# Fitting a nanobody to an anti-sigma factor antagonist

This site on an anti-sigma factor antagonist from Nitrospirota mixes nonpolar side chains with acidic and basic ones. A binder has to cover the greasy surface while compensating any charged group it takes out of water.

Target sequence: MVDVVVRSVKGATVVDLHGRLDYRARWQLKAVINQCCLTEPEHLIVNLEDVTFIDSAGLGFLVLAYLRFTGLKRRMTWIQPKGAMATVFDDLRLRELVPIFTTEQEALAIV

Starting nanobody: EVQLVESGGGLVQAGGSLRLSCVASGITSGLKYMAWYRQPPGNERDWVATIEGDRTGYADSVKGRFTVSRDNAKNTLYLQMNSLEPEDTATYYCWDRIRRIWGQGTLVTVSS

Folding the sequences together gives this model.
């Protein structure tokens, strides 16, 4: 299961994801992304720092969320997981598609 | 194959300016997601500035004094450093965020 916390920080919306991003996470991720697509923040940050597991299904849901949200002409960035899960994000093609940062400080500072 | 080479470091008096360059070779995606970091003597690398497409961001300690820019025709990333202070003394590194490649670093020493 994934736990989701949504917060507002300096004009950005930050979505904190905790736990497991697998097939079972699809409903919670879809729900929060649907809400973000309705409110259309200028900058949406998906914070993956506390994600402890992600498989191909979970990654696929994140990429679809990215494409859907940025199709609204709004900006989304990700903060990569800590530790070993960060290696899932080593894919060059993924990093070319999505702006992925290591800290919230950096993600918030880029205007 | 892909290489980042920094230059422009040196000794400068407090209040002075320096312009660092980072020349990229072998890069096909351009300089779209690049950053500057610095490592003060005996400390960890600290984030300094990032360029993401047309956006830029700066650490609080350098905002207003440092400017990051790029020249895609020359495959070069720049860091203009003004009003330098002794605490800016560090080895400065450029970072290709897409490829996770560091340059070799260039030393900046700011004397009081």
């Amino acid at each position: 299961m994934v736990d989701v916390v949504v917060r507002s920080v300096k004009g950005a919306t930050v979505v904190d994801l905790h736990g497991r991003l697998d097939y079972r996470a699809r409903w919670q991720l879809k729900a929060v992304i649907n809400q973000c697509c309705l409110t259309e923040p200028e900058h949406l940050i998906v914070n993956l720092e506390d994600v402890t597991f992600i498989d191909s299904a979970g990654l696929g849901f994140l990429v679809l969320a990215y494409l859907r949200f940025t199709g609204l002409k709004r900006r989304m960035t990700w903060i990569q997981p800590k530790g070993a899960m960060a290696t899932v994000f080593d894919d060059l093609r993924l990093r070319e598609l999505v702006p992925i940062f290591t800290t919230e400080q950096e993600a918030l500072a880029i205007v | 194959e892909v290489q980042l080479v920094e230059s422009g470091g040196g000794l400068v008096q407090a209040g002075g300016s320096l312009r660092l360059s980072c020349v990229a070779s072998g890069i096909t995606s351009g300089l779209k997601y690049m950053a500057w970091y610095r490592q003060p003597p005996g400390n960890e690398r600290d984030w300094v500035a990032t360029i993401e497409g047309d956006r830029t961001g700066y650490a609080d300690s350098v905002k207003g004094r440092f400017t990051v820019s790029r020249d895609n025709a020359k495959n070069t990333l720049y860091l203009q450093m003004n009003s330098l202070e002794p605490e800016d003394t560090a080895t400065y590194y450029c970072w290709d965020r897409i490829r996770r490649i560091w340059g070799q670093g260039t030393l900046v020493t700011v004397s009081s």

All structures here are computed, and effects on binding are judged from the modelled interfaces rather than measured. Each round mutates the working design, the best nanobody so far.

## The CDR2 and CDR3 contacts

Round 1 tries E52I+I98M. Binder Glu52 forms a salt bridge with target Arg75 and lies against Pro99, Phe101 and Ile110. Binder Ile98 rests on target Leu92 and Glu96, with a backbone hydrogen bond to Arg95. The variant is much less likely to bind, by the model. No reliable pose emerges, so neither mutation can be singled out.

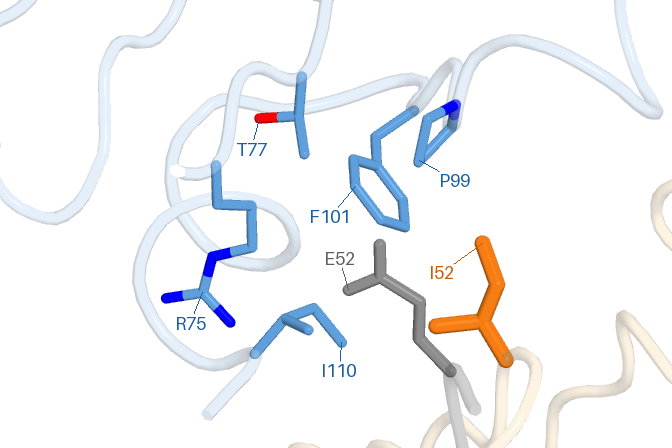
E52I near target Arg75, Pro99 and Phe101, with the old side chain gray, the new one orange and target residues blue. Each close-up shows one of several predicted models, with close polar atoms joined by dashes; the discussion ignores those that don't recur across predictions.

Round 2, I98Y+R100T, changes that isoleucine along with binder Arg100, which hydrogen-bonds to target Gln80, pairs with Asp90 and lies against the like-charged Arg95. Predicted affinity is lower. The tyrosine contacts target Arg95 and hydrogen-bonds to Glu96, while the threonine touches only Arg95. The new bond may not repay the lost polar links and Leu92 packing.

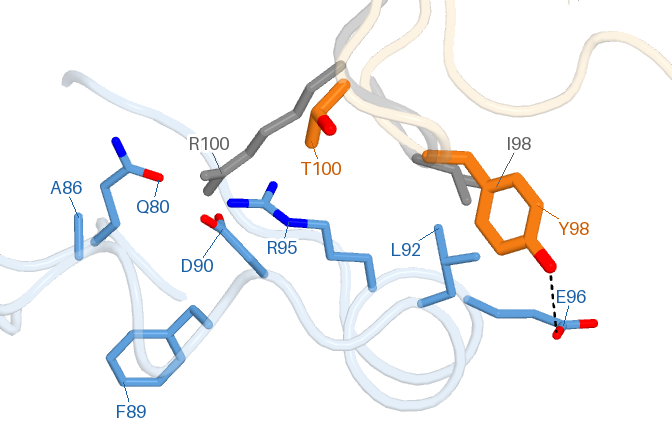
I98Y+R100T with target Gln80, Asp90, Leu92, Arg95 and Glu96.

Round 3 makes G57E, at a glycine that grazes target Ala109 and Ile110. This is predicted to impair binding severely. The model finds no dependable placement, perhaps because there is little room for a side chain or because the acid approaches target Glu106.

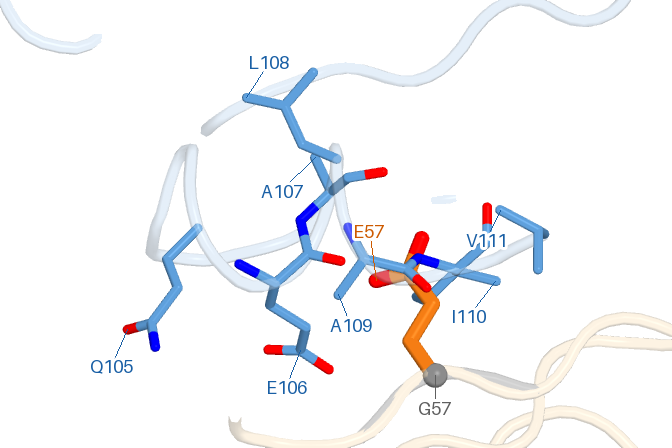
G57E laid onto the working design's pose, near target Glu106, Ala109 and Ile110.

Round 4 tests R55S+R99Q. Binder Arg55 leans on target Ile110, Val111 and, despite the shared charge, Arg75; binder Arg99 only brushes target Leu92 and Arg95. The variant is predicted to bind more weakly. The serine hydrogen-bonds to target Arg75 and the Val111 backbone, and the glutamine has no lasting contact. Several links elsewhere disappear, including the salt bridge from binder Glu52, so relieving the repulsion may cost more than it returns.

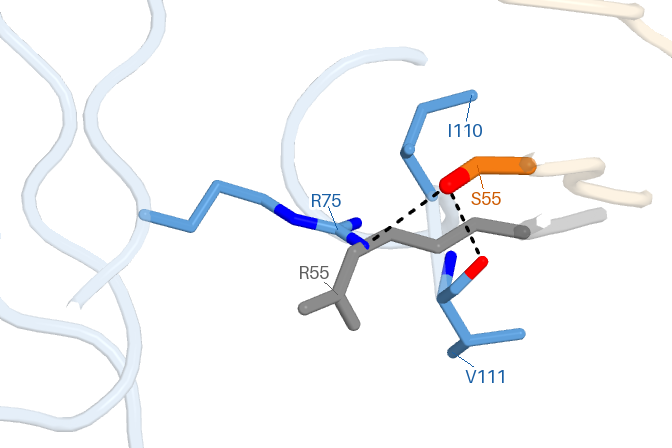
R55S beside target Arg75, Ile110 and Val111.

Round 5, R100H, replaces the arginine that reaches target Gln80, Asp90 and Arg95. Predicted affinity is essentially unchanged, and the mutation is not kept. The histidine hydrogen-bonds to target Arg95, and binder Arg97 trades its salt bridge with target Glu106 for a backbone bond to Arg95. The original arginine's links appear replaceable.

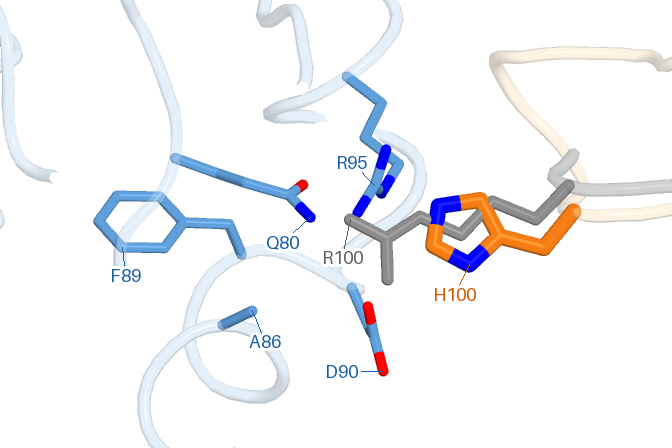
R100H among target Gln80, Asp90 and Arg95.

Round 6 applies I98R to the isoleucine covering target Leu92 and Glu96. The mutation is predicted to destabilize the complex. The arginine gains a salt bridge to target Glu96 but gives up Leu92 and the backbone bond to Arg95, and binder Arg100 loses its bond to target Gln80. Nonpolar fit seems to matter more here than charge pairing.

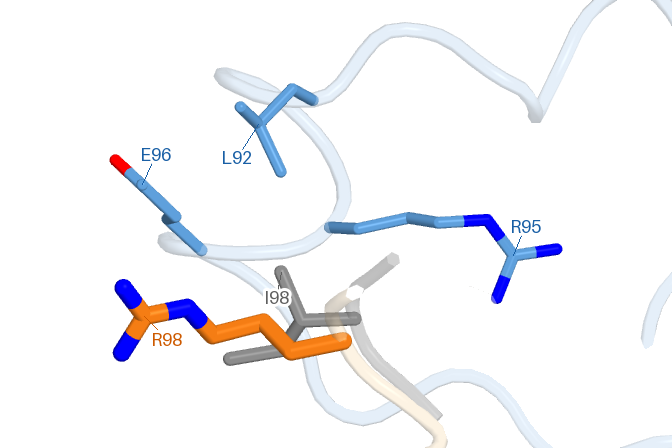
I98R with target Leu92, Arg95 and Glu96.

## CDR1 and the neighbouring loops

Round 7 combines S29I+T50S. Binder Ser29 has no regular partner, while binder Thr50 hydrogen-bonds to target Glu106 and sits against Ile110. The pair is predicted to impair binding. The isoleucine finds no partner either, and the new serine hardly reaches the threonine's contacts. Binder Tyr33 moves in to bond with target Glu106, but binder Trp47 and Arg97 lose their polar links to it. Threonine's methyl group plausibly helps organize this patch.

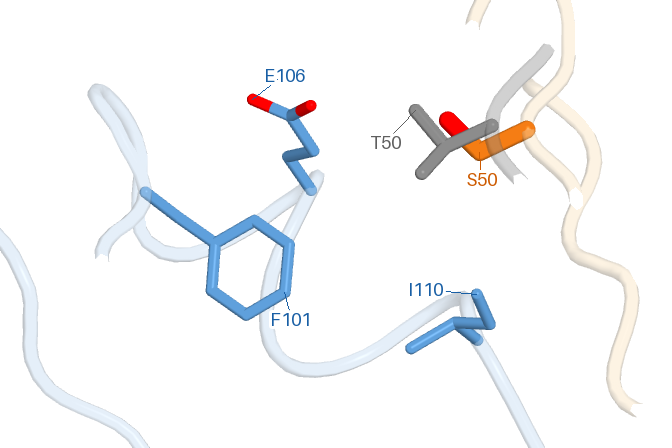
T50S near target Phe101, Glu106 and Ile110.

Round 8 is T56Y+R100D. Binder Thr56 shares a backbone-to-backbone hydrogen bond with target Val111, and binder Arg100 engages target Gln80, Asp90 and Arg95. Predicted affinity is far lower. Without a trustworthy pose, the contacts cannot say why.

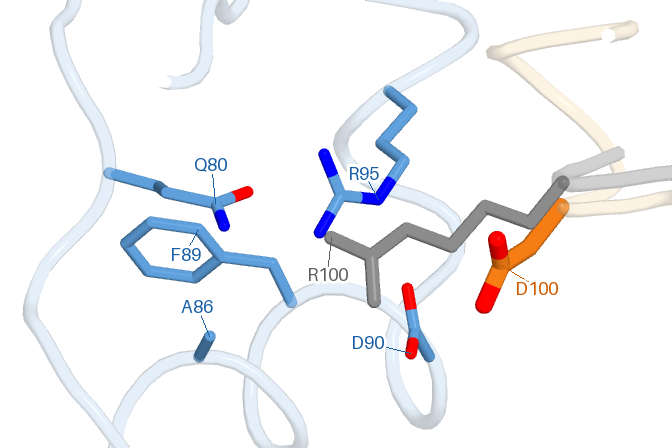
R100D with target Gln80, Asp90 and Arg95.

Round 9 makes Y33R+T50Y. Binder Tyr33 skims target Arg95, Glu96 and Pro99, and binder Thr50 holds target Glu106 and Ile110. By the model, binding becomes much less likely. No convincing complex forms; the ring may crowd the threonine's space, or the arginine may repel target Arg95.

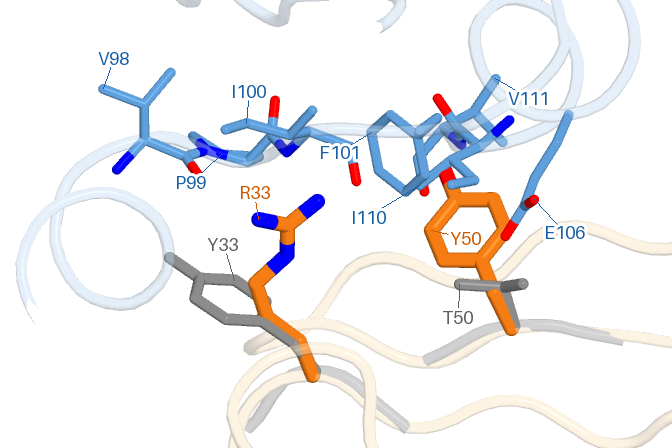
Y33R+T50Y laid onto the working design's pose, near target Pro99, Phe101, Glu106 and Ile110.

Round 10, Y33H+E52I, changes the same lightly engaged tyrosine and the glutamate that pairs with target Arg75 beside Pro99, Phe101 and Ile110. The variant is predicted to bind more tightly and becomes the working design. The histidine only grazes target Arg95 and Glu96, the isoleucine covers Pro99 and Phe101, and binder Arg100 releases target Gln80. A hydrocarbon may suit this nonpolar patch better than an acid, even at the cost of a salt bridge. Yet E52I was also in round 1, so its companion matters and neither mutation earns sole credit.

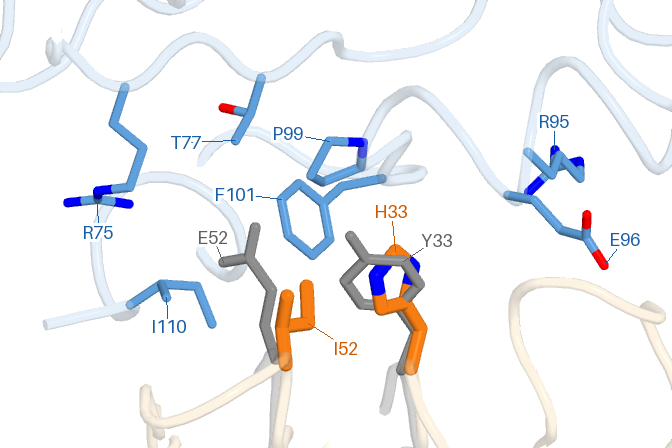
Y33H+E52I with target Arg75, Arg95, Glu96, Pro99 and Phe101.

## Around target Gln80 and Phe101

Round 11 tests R100D alone. Binder Arg100 now pairs with target Asp90 and presses against Arg95. The mutation is predicted to stabilize the complex and is carried forward. The aspartate sits near the like-charged target Asp90, which does not explain a gain. However, binder Arg97 leaves target Glu106 and hydrogen-bonds to Gln80 and the Ile100 backbone, so the benefit may be indirect. This casts suspicion on T56Y in round 8, although the background differs.

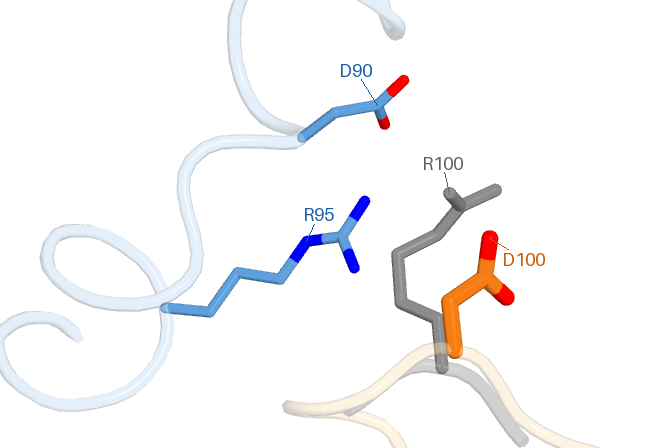
R100D beside target Asp90 and Arg95.

Round 12 introduces I52Y+R97Y, replacing the isoleucine on target Pro99 and Phe101 and the arginine bonded to Gln80 and Ile100. The variant is predicted to bind far more weakly. Its placement is uncertain, but tyrosine probably cannot reproduce the arginine's bonds and may be too bulky at binder position 52.

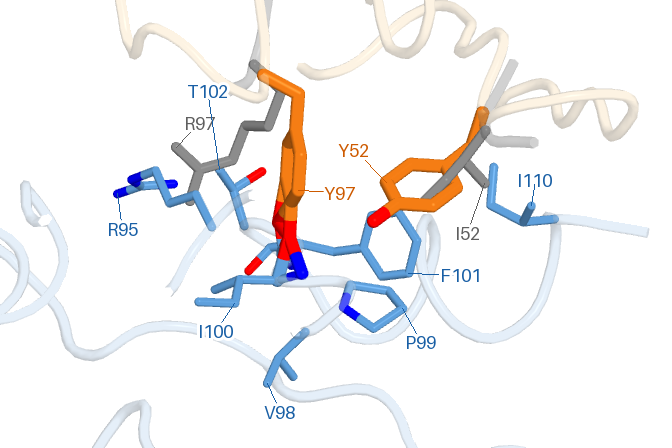
I52Y+R97Y near target Arg95, Pro99, Ile100 and Phe101.

Round 13 tries I52V+Y58R. Binder Ile52 covers target Pro99 and Phe101, while binder Tyr58 just reaches target Ala109. Predicted affinity is higher, and both mutations join the working design. The valine settles against target Phe101 and Ile110, and the arginine remains at the fringe by Ala109. The smaller branched side chain may fit better, though a longer-range effect of the added charge cannot be excluded.

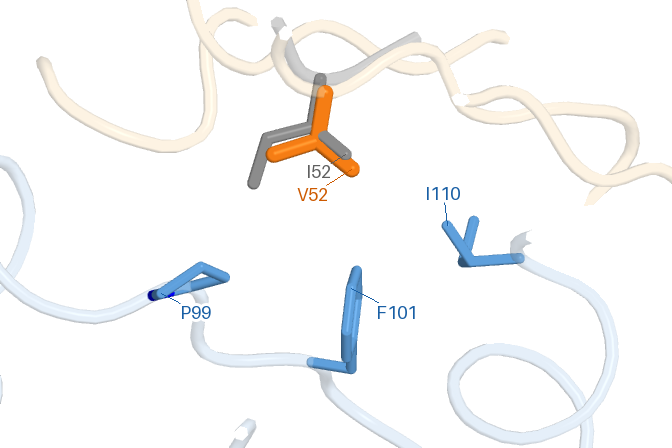
I52V with target Pro99, Phe101 and Ile110.

## Along the target's helices

Round 14 pairs T50Y+R97T. Binder Thr50 contacts target Glu106 and Ile110, and binder Arg97 hydrogen-bonds to target Gln80, Arg95 and Ile100. The combination is predicted to destabilize the complex greatly, and no credible pose results. Crowding by the ring would also fit round 9, but losing the arginine's bonds could suffice.

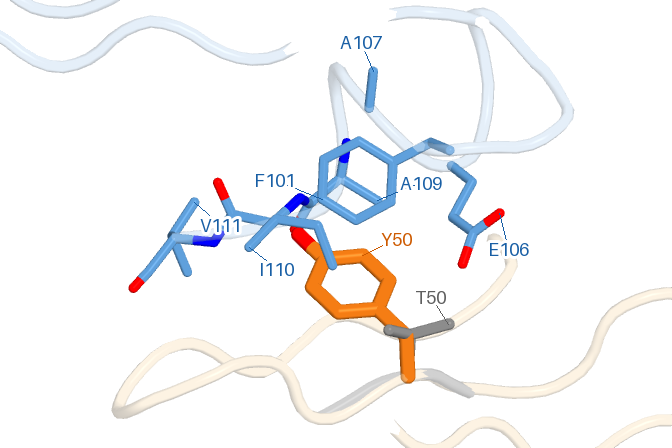
T50Y laid onto the working design's pose, near target Phe101, Glu106 and Ile110.

Round 15, W95F+R97Y, changes that same arginine together with binder Trp95, which scarcely meets target Thr102. Predicted affinity drops sharply. The phenylalanine makes no stable contact, and the tyrosine lies on target Phe101 and hydrogen-bonds to Glu106. Binder His33 and Thr50 lose their respective holds on those residues. The ring seems to displace useful contacts while abandoning the arginine's, and new contacts elsewhere apparently do not compensate.

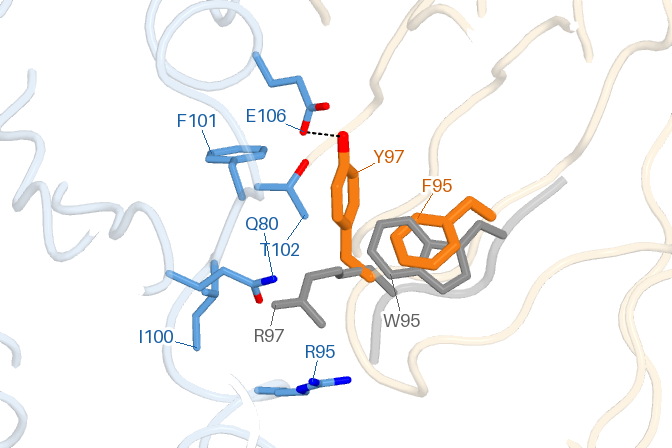
W95F+R97Y among target Gln80, Ile100, Phe101, Thr102 and Glu106.

Round 16 makes G57I+I98V. Binder Gly57 skirts target Ala109 and Ile110, and binder Ile98 rests on target Leu92, Arg95 and Glu96. The variant is much less likely to bind, by the model, and has no well-defined pose. As in round 3, a side chain replaces the glycine, suggesting limited room, though shortening the isoleucine may contribute.

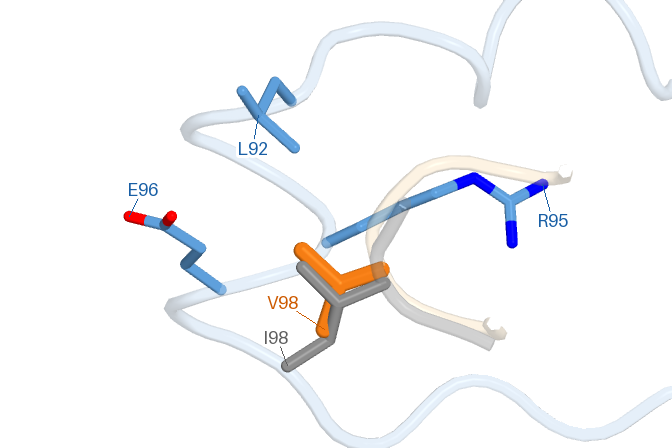
I98V with target Leu92, Arg95 and Glu96.

## The whole interface

The best design carries Y33H+E52V+Y58R+R100D. It is predicted to bind much more tightly than the starting nanobody, with a confidently modelled interface.

Final sequence: EVQLVESGGGLVQAGGSLRLSCVASGITSGLKHMAWYRQPPGNERDWVATIVGDRTGRADSVKGRFTVSRDNAKNTLYLQMNSLEPEDTATYYCWDRIRDIWGQGTLVTVSS

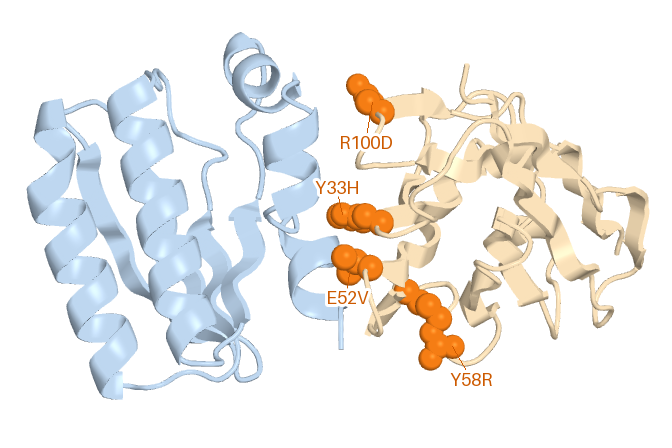
The final complex, with the target pale blue, the binder pale orange and side chains that differ from the start as orange spheres.

The predictions favor compact side chains over target Phe101 and Ile110: valine at binder position 52, histidine at 33, and threonine at 50, which also hydrogen-bonds to target Glu106. Around them, binder Trp47 covers target Gln105, Glu106 and Ala109, while binder Arg55 and the Thr56 backbone hold the target's C-terminal end.

In CDR3, they favor arginine at 97 for its bonds to target Gln80 and the Ile100 backbone, and isoleucine at 98 against target Leu92. Aspartate is preferred at binder position 100 in this background, apparently through its effect on binder Arg97.

They disfavor replacing binder Gly57 with a sizeable side chain or trading the packing of binder Ile98 for a salt bridge. Every variant with tyrosine at binder position 50, 52, 56, 97 or 98 also has lower predicted affinity, although each carries a second mutation.